The target is a CobQ/CobB/MinD/ParA nucleotide binding domain-containing protein from Actinomycetota.

Target sequence: MFLCWSAKGGSGTTVVAASLALVLSHRRPTVLVDLAADAPAALGIAEPSGPGVVDWLASPTADAAALWRLATPATDTLQLLPRGQQTASTGLRWAELAAVLGEYDGTVVIDAGTGTPPSTLFEAATHRLLVTRPCYLALRRAVGCGVQPTGVVLVAEPGRALGARDVERALGAPVLAELPYDPAVARAVDAGLLATRLPRSLAHQIGQQVLRDAA

Starting nanobody, numbered sequentially along the chain: EVQLVESGGGLVQPGGSLTLSCAASGFAFGNYAMAWYRQAPGKKRELVAGIFFFGSTEYADSVKGRFTISRDNAKNSVYLQMNSLRAEDTAVYYCAAGRSPSSLGIDSFDYWGQGTLVTVSS

This is the structural model for those sequences.
Amino acid sequence: MFLCWSAKGGSGTTVVAASLALVLSHRRPTVLVDLAADAPAALGIAEPSGPGVVDWLASPTADAAALWRLATPATDTLQLLPRGQQTASTGLRWAELAAVLGEYDGTVVIDAGTGTPPSTLFEAATHRLLVTRPCYLALRRAVGCGVQPTGVVLVAEPGRALGARDVERALGAPVLAELPYDPAVARAVDAGLLATRLPRSLAHQIGQQVLRDAA
Amino acid sequence: EVQLVESGGGLVQPGGSLTLSCAASGFAFGNYAMAWYRQAPGKKRELVAGIFFFGSTEYADSVKGRFTISRDNAKNSVYLQMNSLRAEDTAVYYCAAGRSPSSLGIDSFDYWGQGTLVTVSS
Repeated sequence: MFLCWSAKGGSGTTVVAASLALVLSHRRPTVLVDLAADAPAALGIAEPSGPGVVDWLASPTADAAALWRLATPATDTLQLLPRGQQTASTGLRWAELAAVLGEYDGTVVIDAGTGTPPSTLFEAATHRLLVTRPCYLALRRAVGCGVQPTGVVLVAEPGRALGARDVERALGAPVLAELPYDPAVARAVDAGLLATRLPRSLAHQIGQQVLRDAA
Repeated sequence: EVQLVESGGGLVQPGGSLTLSCAASGFAFGNYAMAWYRQAPGKKRELVAGIFFFGSTEYADSVKGRFTISRDNAKNSVYLQMNSLRAEDTAVYYCAAGRSPSSLGIDSFDYWGQGTLVTVSS
């Protein structure tokens, strides 16, 4: 189970999570869990109008099958569990979600968005991927969260002097991938074409780093 | 090109067992719900058993406890183990594939096999 999160908004978490899910879906059945609500737009699919994962989390009686029935096909190889409409922030069944997702015979990628993920979900993930830009404020926030990623996905930012080594020292975790500044990625996301036109540089970085360095 | 190829049908005595297999190609099998439907002469095609992409199963009441559906995503195959067969199980059995995570109704299936005949008689 892969959990993608960031300490600061605008760090590219949804692009990383969606791209990772797309790459993995060509090897095994894959589900992308969208807690940030941005994945449908990034993937170019219609916004789901019904209940989603947070609606399930807020329901005291919904079972595991009820969660999976919320899925919608994102591509021929990828299923999406959308965030849904519920806005509740407390009393959510995070431990039960982690248990249900852990029983899936396939790959789960979670787009946890911005902010410290729920502790039970974080601890259940085998790959805890912090998505960050190489800037001092983002790194200070990430250190201040008090949680330890298993790896870092560094999203390049023009004009920044901090390198992968600086990030590794600050976070105490390896930089698994450096996503270069690439206008083609930005255009694909803006046009909702990530699922059909995953740029080669992004696919190469994710495929090489995530599939090899997960140990 | 999508293909669903059923095998394992044949003649069997009442109380006997058969295993049906369906080999799939041309689509992302692991993301599809798979089902077995059957059609006896002069009757409508009816659901026998289905299995969603997440592994949950459903059975027609007439076969519960006697039939078991399973899938092997590594082999792109779905199976129907049929035990305690009865004369009323005689039908052509069809493999079907669809993308719905919530429905196994006939209209939710995009792809169908050619069918395999199962005859249960003395």

Every structure and binding outcome here is a computed prediction, not a measurement.

## Round 1: A28K and N31F

Together, the CDR1 substitutions A28K and N31F seem to hurt predicted binding. In the starting design, which is the first template, binder A28 and N31 rest against target T77. N31 also hydrogen bonds to the backbone of target D76 and T77 and, through its own backbone, to target Q79. The variant cannot be placed reliably on the target. Phenylalanine's lack of a polar side chain may be responsible, but the lysine could also contribute. Neither is kept.

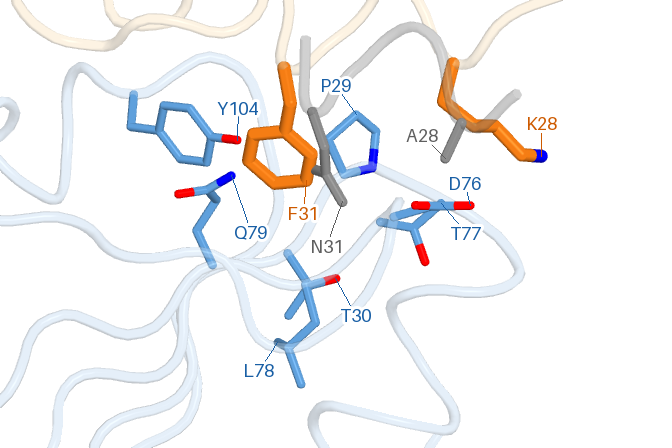
Binder A28K and N31F near target D76, T77 and Q79, with old side chains gray, new ones orange and target residues blue. These views use one predicted model apiece and draw its polar contacts as dashes; only those that persist from model to model count as bonds in the text.

## Round 2: P101N

P101N in CDR3 is evaluated for its effect on binding, and the prediction is favorable. The proline lies against target R69 and A71, whereas the asparagine hydrogen bonds to the A71 backbone and to target Q79. An amide can both donate and accept hydrogen bonds, so it probably satisfies polar groups that proline cannot. This variant becomes the template.

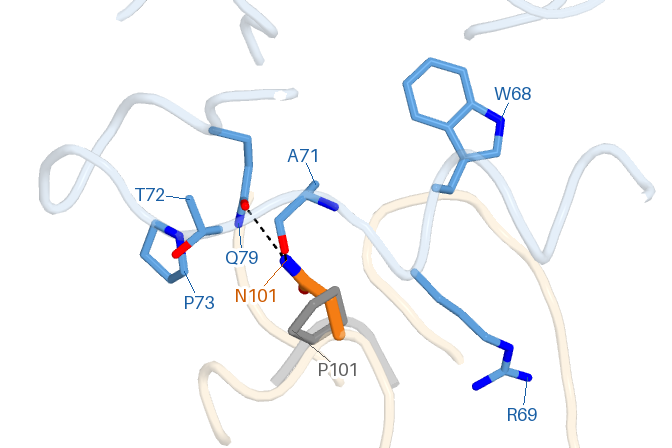
Binder P101N beside target R69, A71 and Q79.

## Round 3: S56V

S56V in CDR2 leaves predicted binding about unchanged. The serine only grazes target A65. Valine packs against it, but binder F54 loses its own contact with A65, so one nonpolar contact may simply replace another. The template keeps S56.

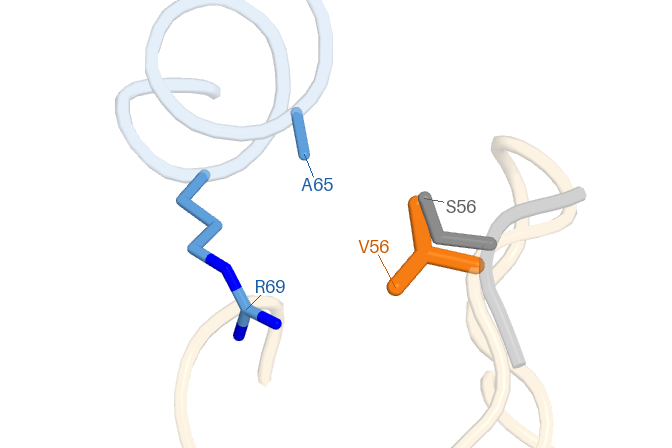
Binder S56V beside target A65 and R69.

## Round 4: F53L

The F53L change in CDR2 seems to hurt predicted binding badly. Binder F53 nestles among target V31, A71, Q79 and Y104, a largely hydrophobic patch. The leucine variant has no dependable pose. Leucine is also nonpolar, which suggests that the patch needs the size or flat shape of the ring as well. F53 stays.

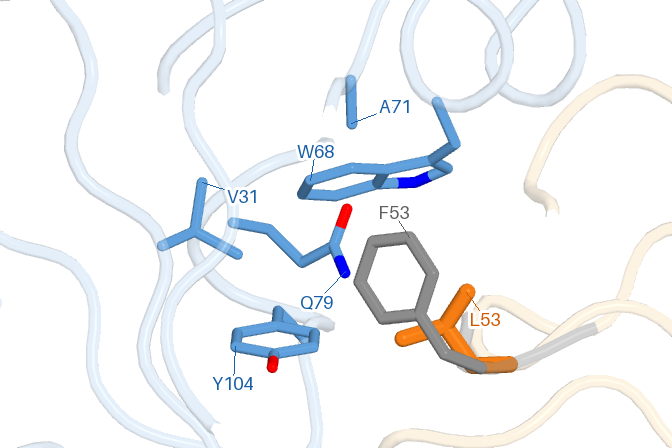
Binder F53L among target V31, W68, A71, Q79 and Y104.

## Round 5: F54G and R99G

F54G in CDR2 and R99G in CDR3 are evaluated together, and the computed call is strongly unfavorable. Binder F54 covers target A65 and W68. Binder R99 lies against target P73, hydrogen bonds to the T75 backbone and forms a salt bridge with D76. Glycines remove both side chains and may loosen the loops, and no convincing complex emerges. The two losses cannot be separated, and the template stands.

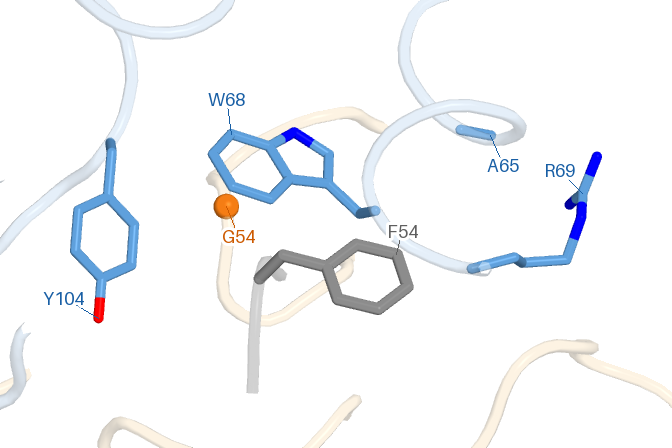
Binder F54G near target A65 and W68.

## Round 6: F54L

F54L alone greatly weakens predicted binding. Phenylalanine sits against A65 and W68 on a target helix, while the leucine variant finds no reliable placement. As at binder position 53, an aliphatic side chain is a poor substitute, perhaps because a broad ring fits better against the target's tryptophan. F54 is retained.

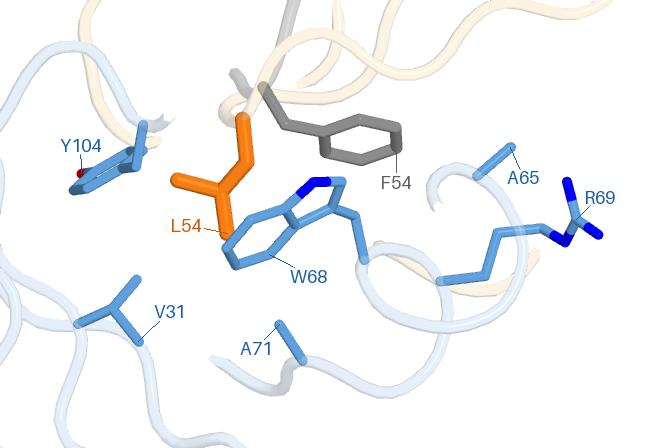
Binder F54L near target A65, W68 and Y104.

## Round 7: A28Y and R99Y

The paired A28Y and R99Y changes seem to hurt severely in the prediction. They replace the binder's small alanine against target T77 and its arginine reaching target P73, T75 and D76. The resulting pose is too uncertain to read. Tyrosine cannot supply the charge that pairs with D76 and may be too bulky at position 28, but neither explanation is isolated. Both substitutions are dropped.

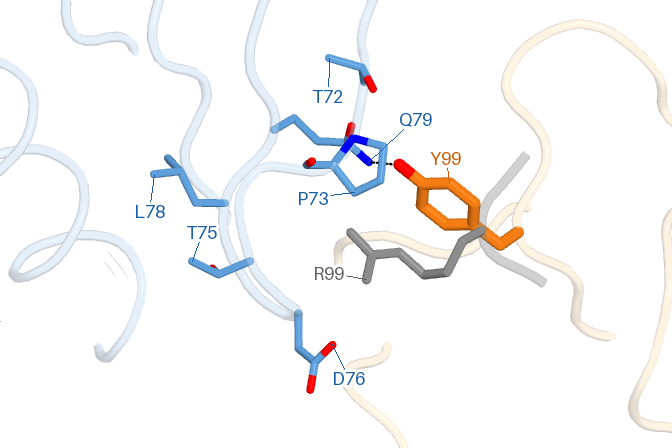
Binder R99Y near target P73, T75 and D76.

## Round 8: F53Y and R99G

F53Y and R99G are assessed as a pair, and the prediction is strongly unfavorable. The tyrosine adds a hydroxyl to the ring that meets target V31, A71, Q79 and Y104, and glycine removes the side chain that pairs with target D76. No trustworthy pose results. Burying a hydroxyl can be costly, but R99G may account for the drop by itself. The template is unchanged.

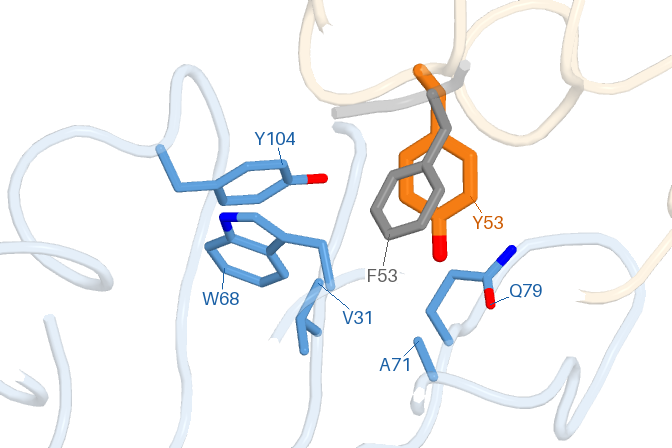
Binder F53Y, laid onto the earlier design's pose, among target V31, A71, Q79 and Y104.

## Round 9: N101R and F109M

N101R with F109M, both in CDR3, sharply weakens modelled binding. Binder R101 keeps a hydrogen bond to the target A71 backbone, leans on R69 and A71, and bonds to R69 through its own backbone. It lacks the asparagine's bond to target Q79. Binder position 109 makes no consistent contact in either form.

Elsewhere, binder N73 gains a hydrogen bond to the target D105 backbone, but binder A28 leaves target T77, binder N31 loses its backbone bond to Q79, and binder F53 leaves A71. The long arginine may shift the whole interface, though M109 could also alter the loop. Neither is carried forward.

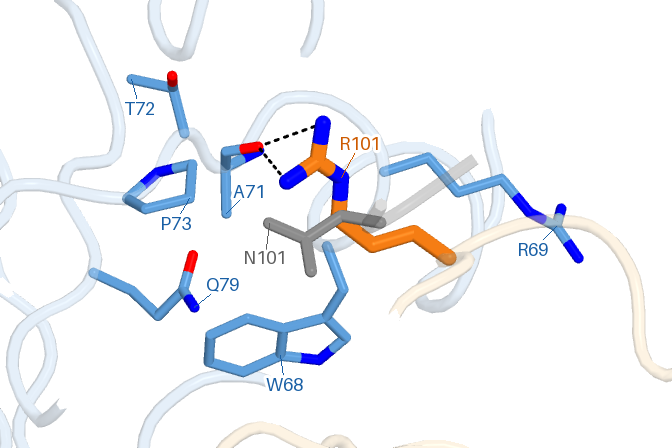
Binder N101R beside target R69, A71 and Q79.

## Round 10: F52D and R99T

The F52D and R99T changes seem to do substantial harm to predicted binding. Binder F52 in CDR2 has no persistent target contact, but a charge there could disturb the loop carrying F53 and F54. Threonine is short and neutral, so it is unlikely to match arginine's reach to target P73, T75 and D76. With no reliable pose, both explanations remain guesses. The template stays.

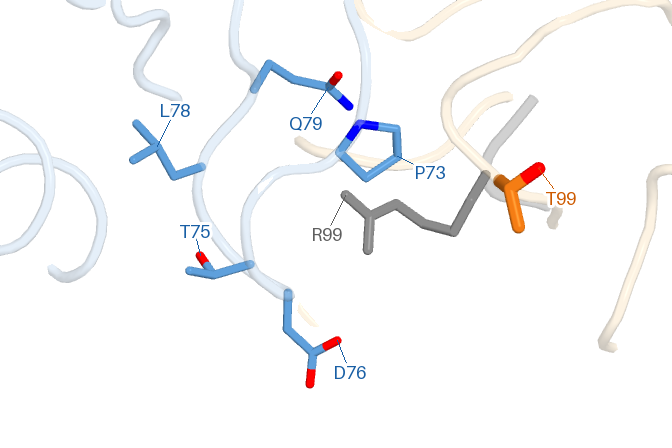
Binder R99T, overlaid on the earlier design's pose, near target P73, T75 and D76.

## Round 11: F54W and N101H

F54W and N101H are evaluated together, and the computed verdict is strongly unfavorable. Binder W54 still touches target A65 and W68. Binder H101 rests on target A71 and keeps the hydrogen bond to its backbone, but the bond to target Q79 disappears, as does binder N31's backbone bond to Q79.

New contacts link binder A28, N31 and N73 to target D76, the T75 backbone and P29, respectively. As in round 9, a poor outcome accompanies lost bonds to Q79, which hints that they matter more than the gains. Tryptophan's bulk could also contribute. The pair is set aside.

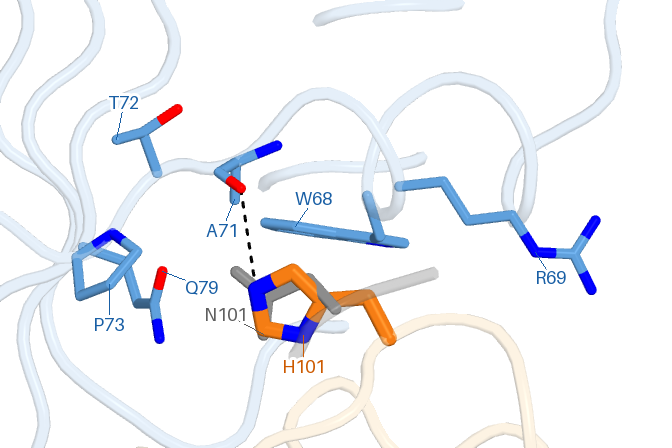
Binder N101H beside target A71 and Q79.

## Round 12: G30W and S102R

G30W in CDR1 with S102R in CDR3 strengthens predicted binding. Binder G30 only brushes target P29, while tryptophan spreads across target R28, P29 and T77. Binder S102 hardly reaches target R69, while arginine lies against it and hydrogen bonds to its backbone. Binder N31 also gains a bond to the target T75 backbone.

Both larger side chains appear to use surface that was mostly unoccupied, and the backbone bond may explain why two arginines tolerate each other. Neither substitution can take sole credit, and both enter the template.

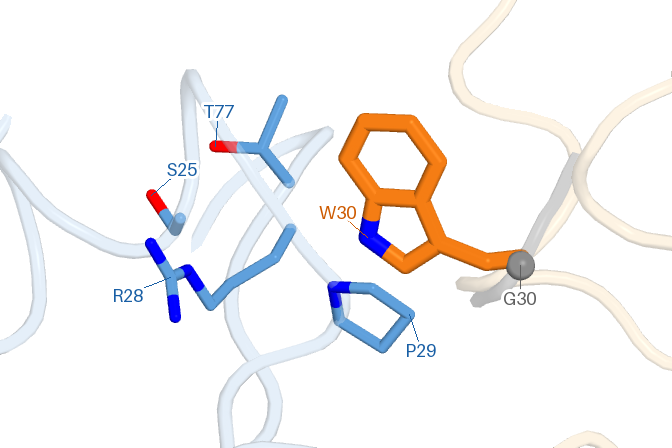
Binder G30W near target R28, P29 and T77.

## Round 13: N31D and F54I

The N31D and F54I changes seem to hurt modelled binding. Binder N31 hydrogen bonds to the backbone of target T75 and D76, touches T77 and Q79, and bonds to Q79 through both side chain and backbone. Aspartate keeps only the bond from its own backbone, plausibly because its carboxylate cannot donate hydrogen bonds.

Binder I54 meets target W68 and Y104 instead of A65 and W68. Binder F53 loses target V31 and Y104, and binder R99 loses its salt bridge to D76. Either substitution could drive the decline, and neither is kept.

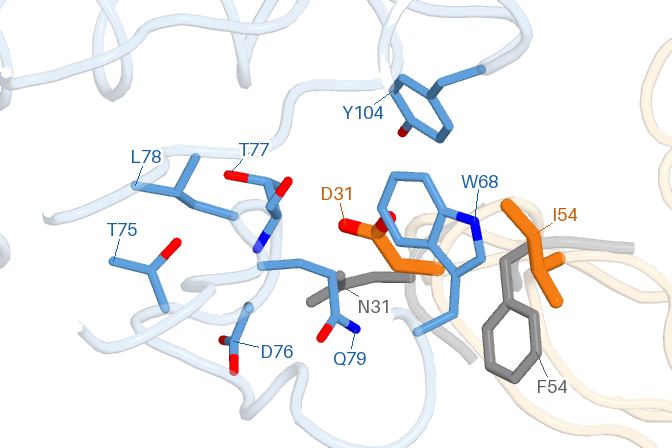
Binder N31D and F54I near target W68, T75, D76, Q79 and Y104.

## Round 14: A28G and S103T

A28G in CDR1 and S103T in CDR3 are assessed together, and the predicted effect is favorable. Binder position 28 trades packing against target T77 for a hydrogen bond from its backbone to target D76. Binder Y32 also gains a bond to D76, while R99 gives up its salt bridge. Glycine's small size and flexibility may let CDR1 settle against D76. Binder position 103 has no stable contact before or after, though an indirect contribution is possible. Both substitutions join the template.

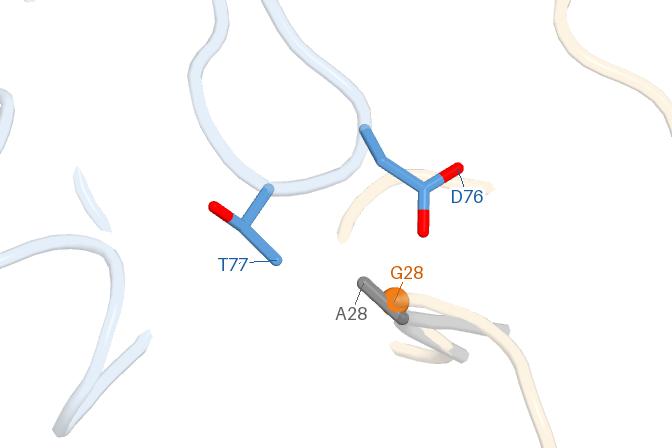
Binder A28G beside target D76 and T77.

## Round 15: G28L

G28L greatly weakens predicted binding. Leucine packs against target T77, and the salt bridge from binder R99 returns. However, binder positions 28 and 32 lose their hydrogen bonds to target D76, and binder W30 loses contact with T77. This single substitution suggests that bulk at position 28 displaces neighboring CDR1 contacts, at a cost the salt bridge does not repay. G28 stays.

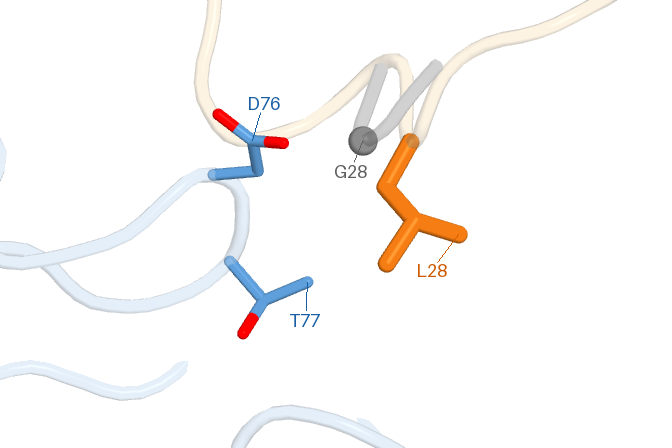
Binder G28L beside target D76 and T77.

## The resulting design

The best design is the round 14 template, carrying A28G, G30W, P101N, S102R and S103T. It is predicted to bind far better than the starting nanobody, with moderate confidence in the modelled interface.

Final sequence: EVQLVESGGGLVQPGGSLTLSCAASGFGFWNYAMAWYRQAPGKKRELVAGIFFFGSTEYADSVKGRFTISRDNAKNSVYLQMNSLRAEDTAVYYCAAGRSNRTLGIDSFDYWGQGTLVTVSS

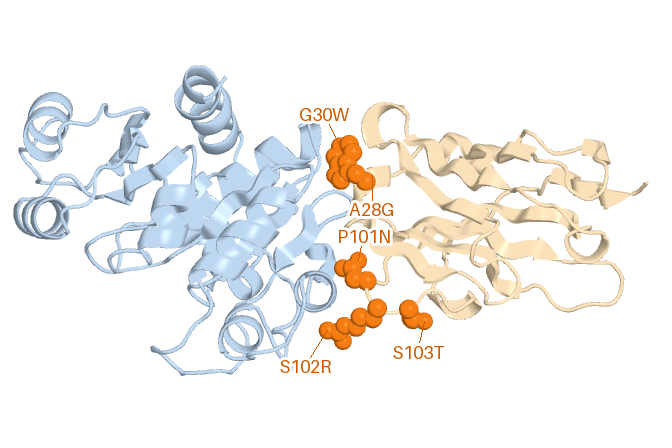
The final complex, with the target pale blue, the binder pale orange and side chains that differ from the start as orange spheres.

## What the target wants

The predictions favor phenylalanines at binder positions 53 and 54, covering target V31, A65, W68, A71 and Y104. Alongside them, they favor compact amides at binder positions 31 and 101, which hydrogen bond to the target backbone and Q79. Glycine is preferred at binder position 28, where it joins Y32 in engaging target D76. Binder W30 and R102, tested only together, extend the interface with a broad ring over target P29 and a long hydrogen bond donor at target R69.

Binder R99 is worth keeping for its contacts with target P73 and T75, although it is never replaced alone and its salt bridge appears dispensable. The clearest substitutions to avoid are leucines at binder positions 28, 53 and 54. Paired substitutions also argue, less directly, against phenylalanine or aspartate at binder position 31 and against larger residues at 101 that give up the hydrogen bond to target Q79.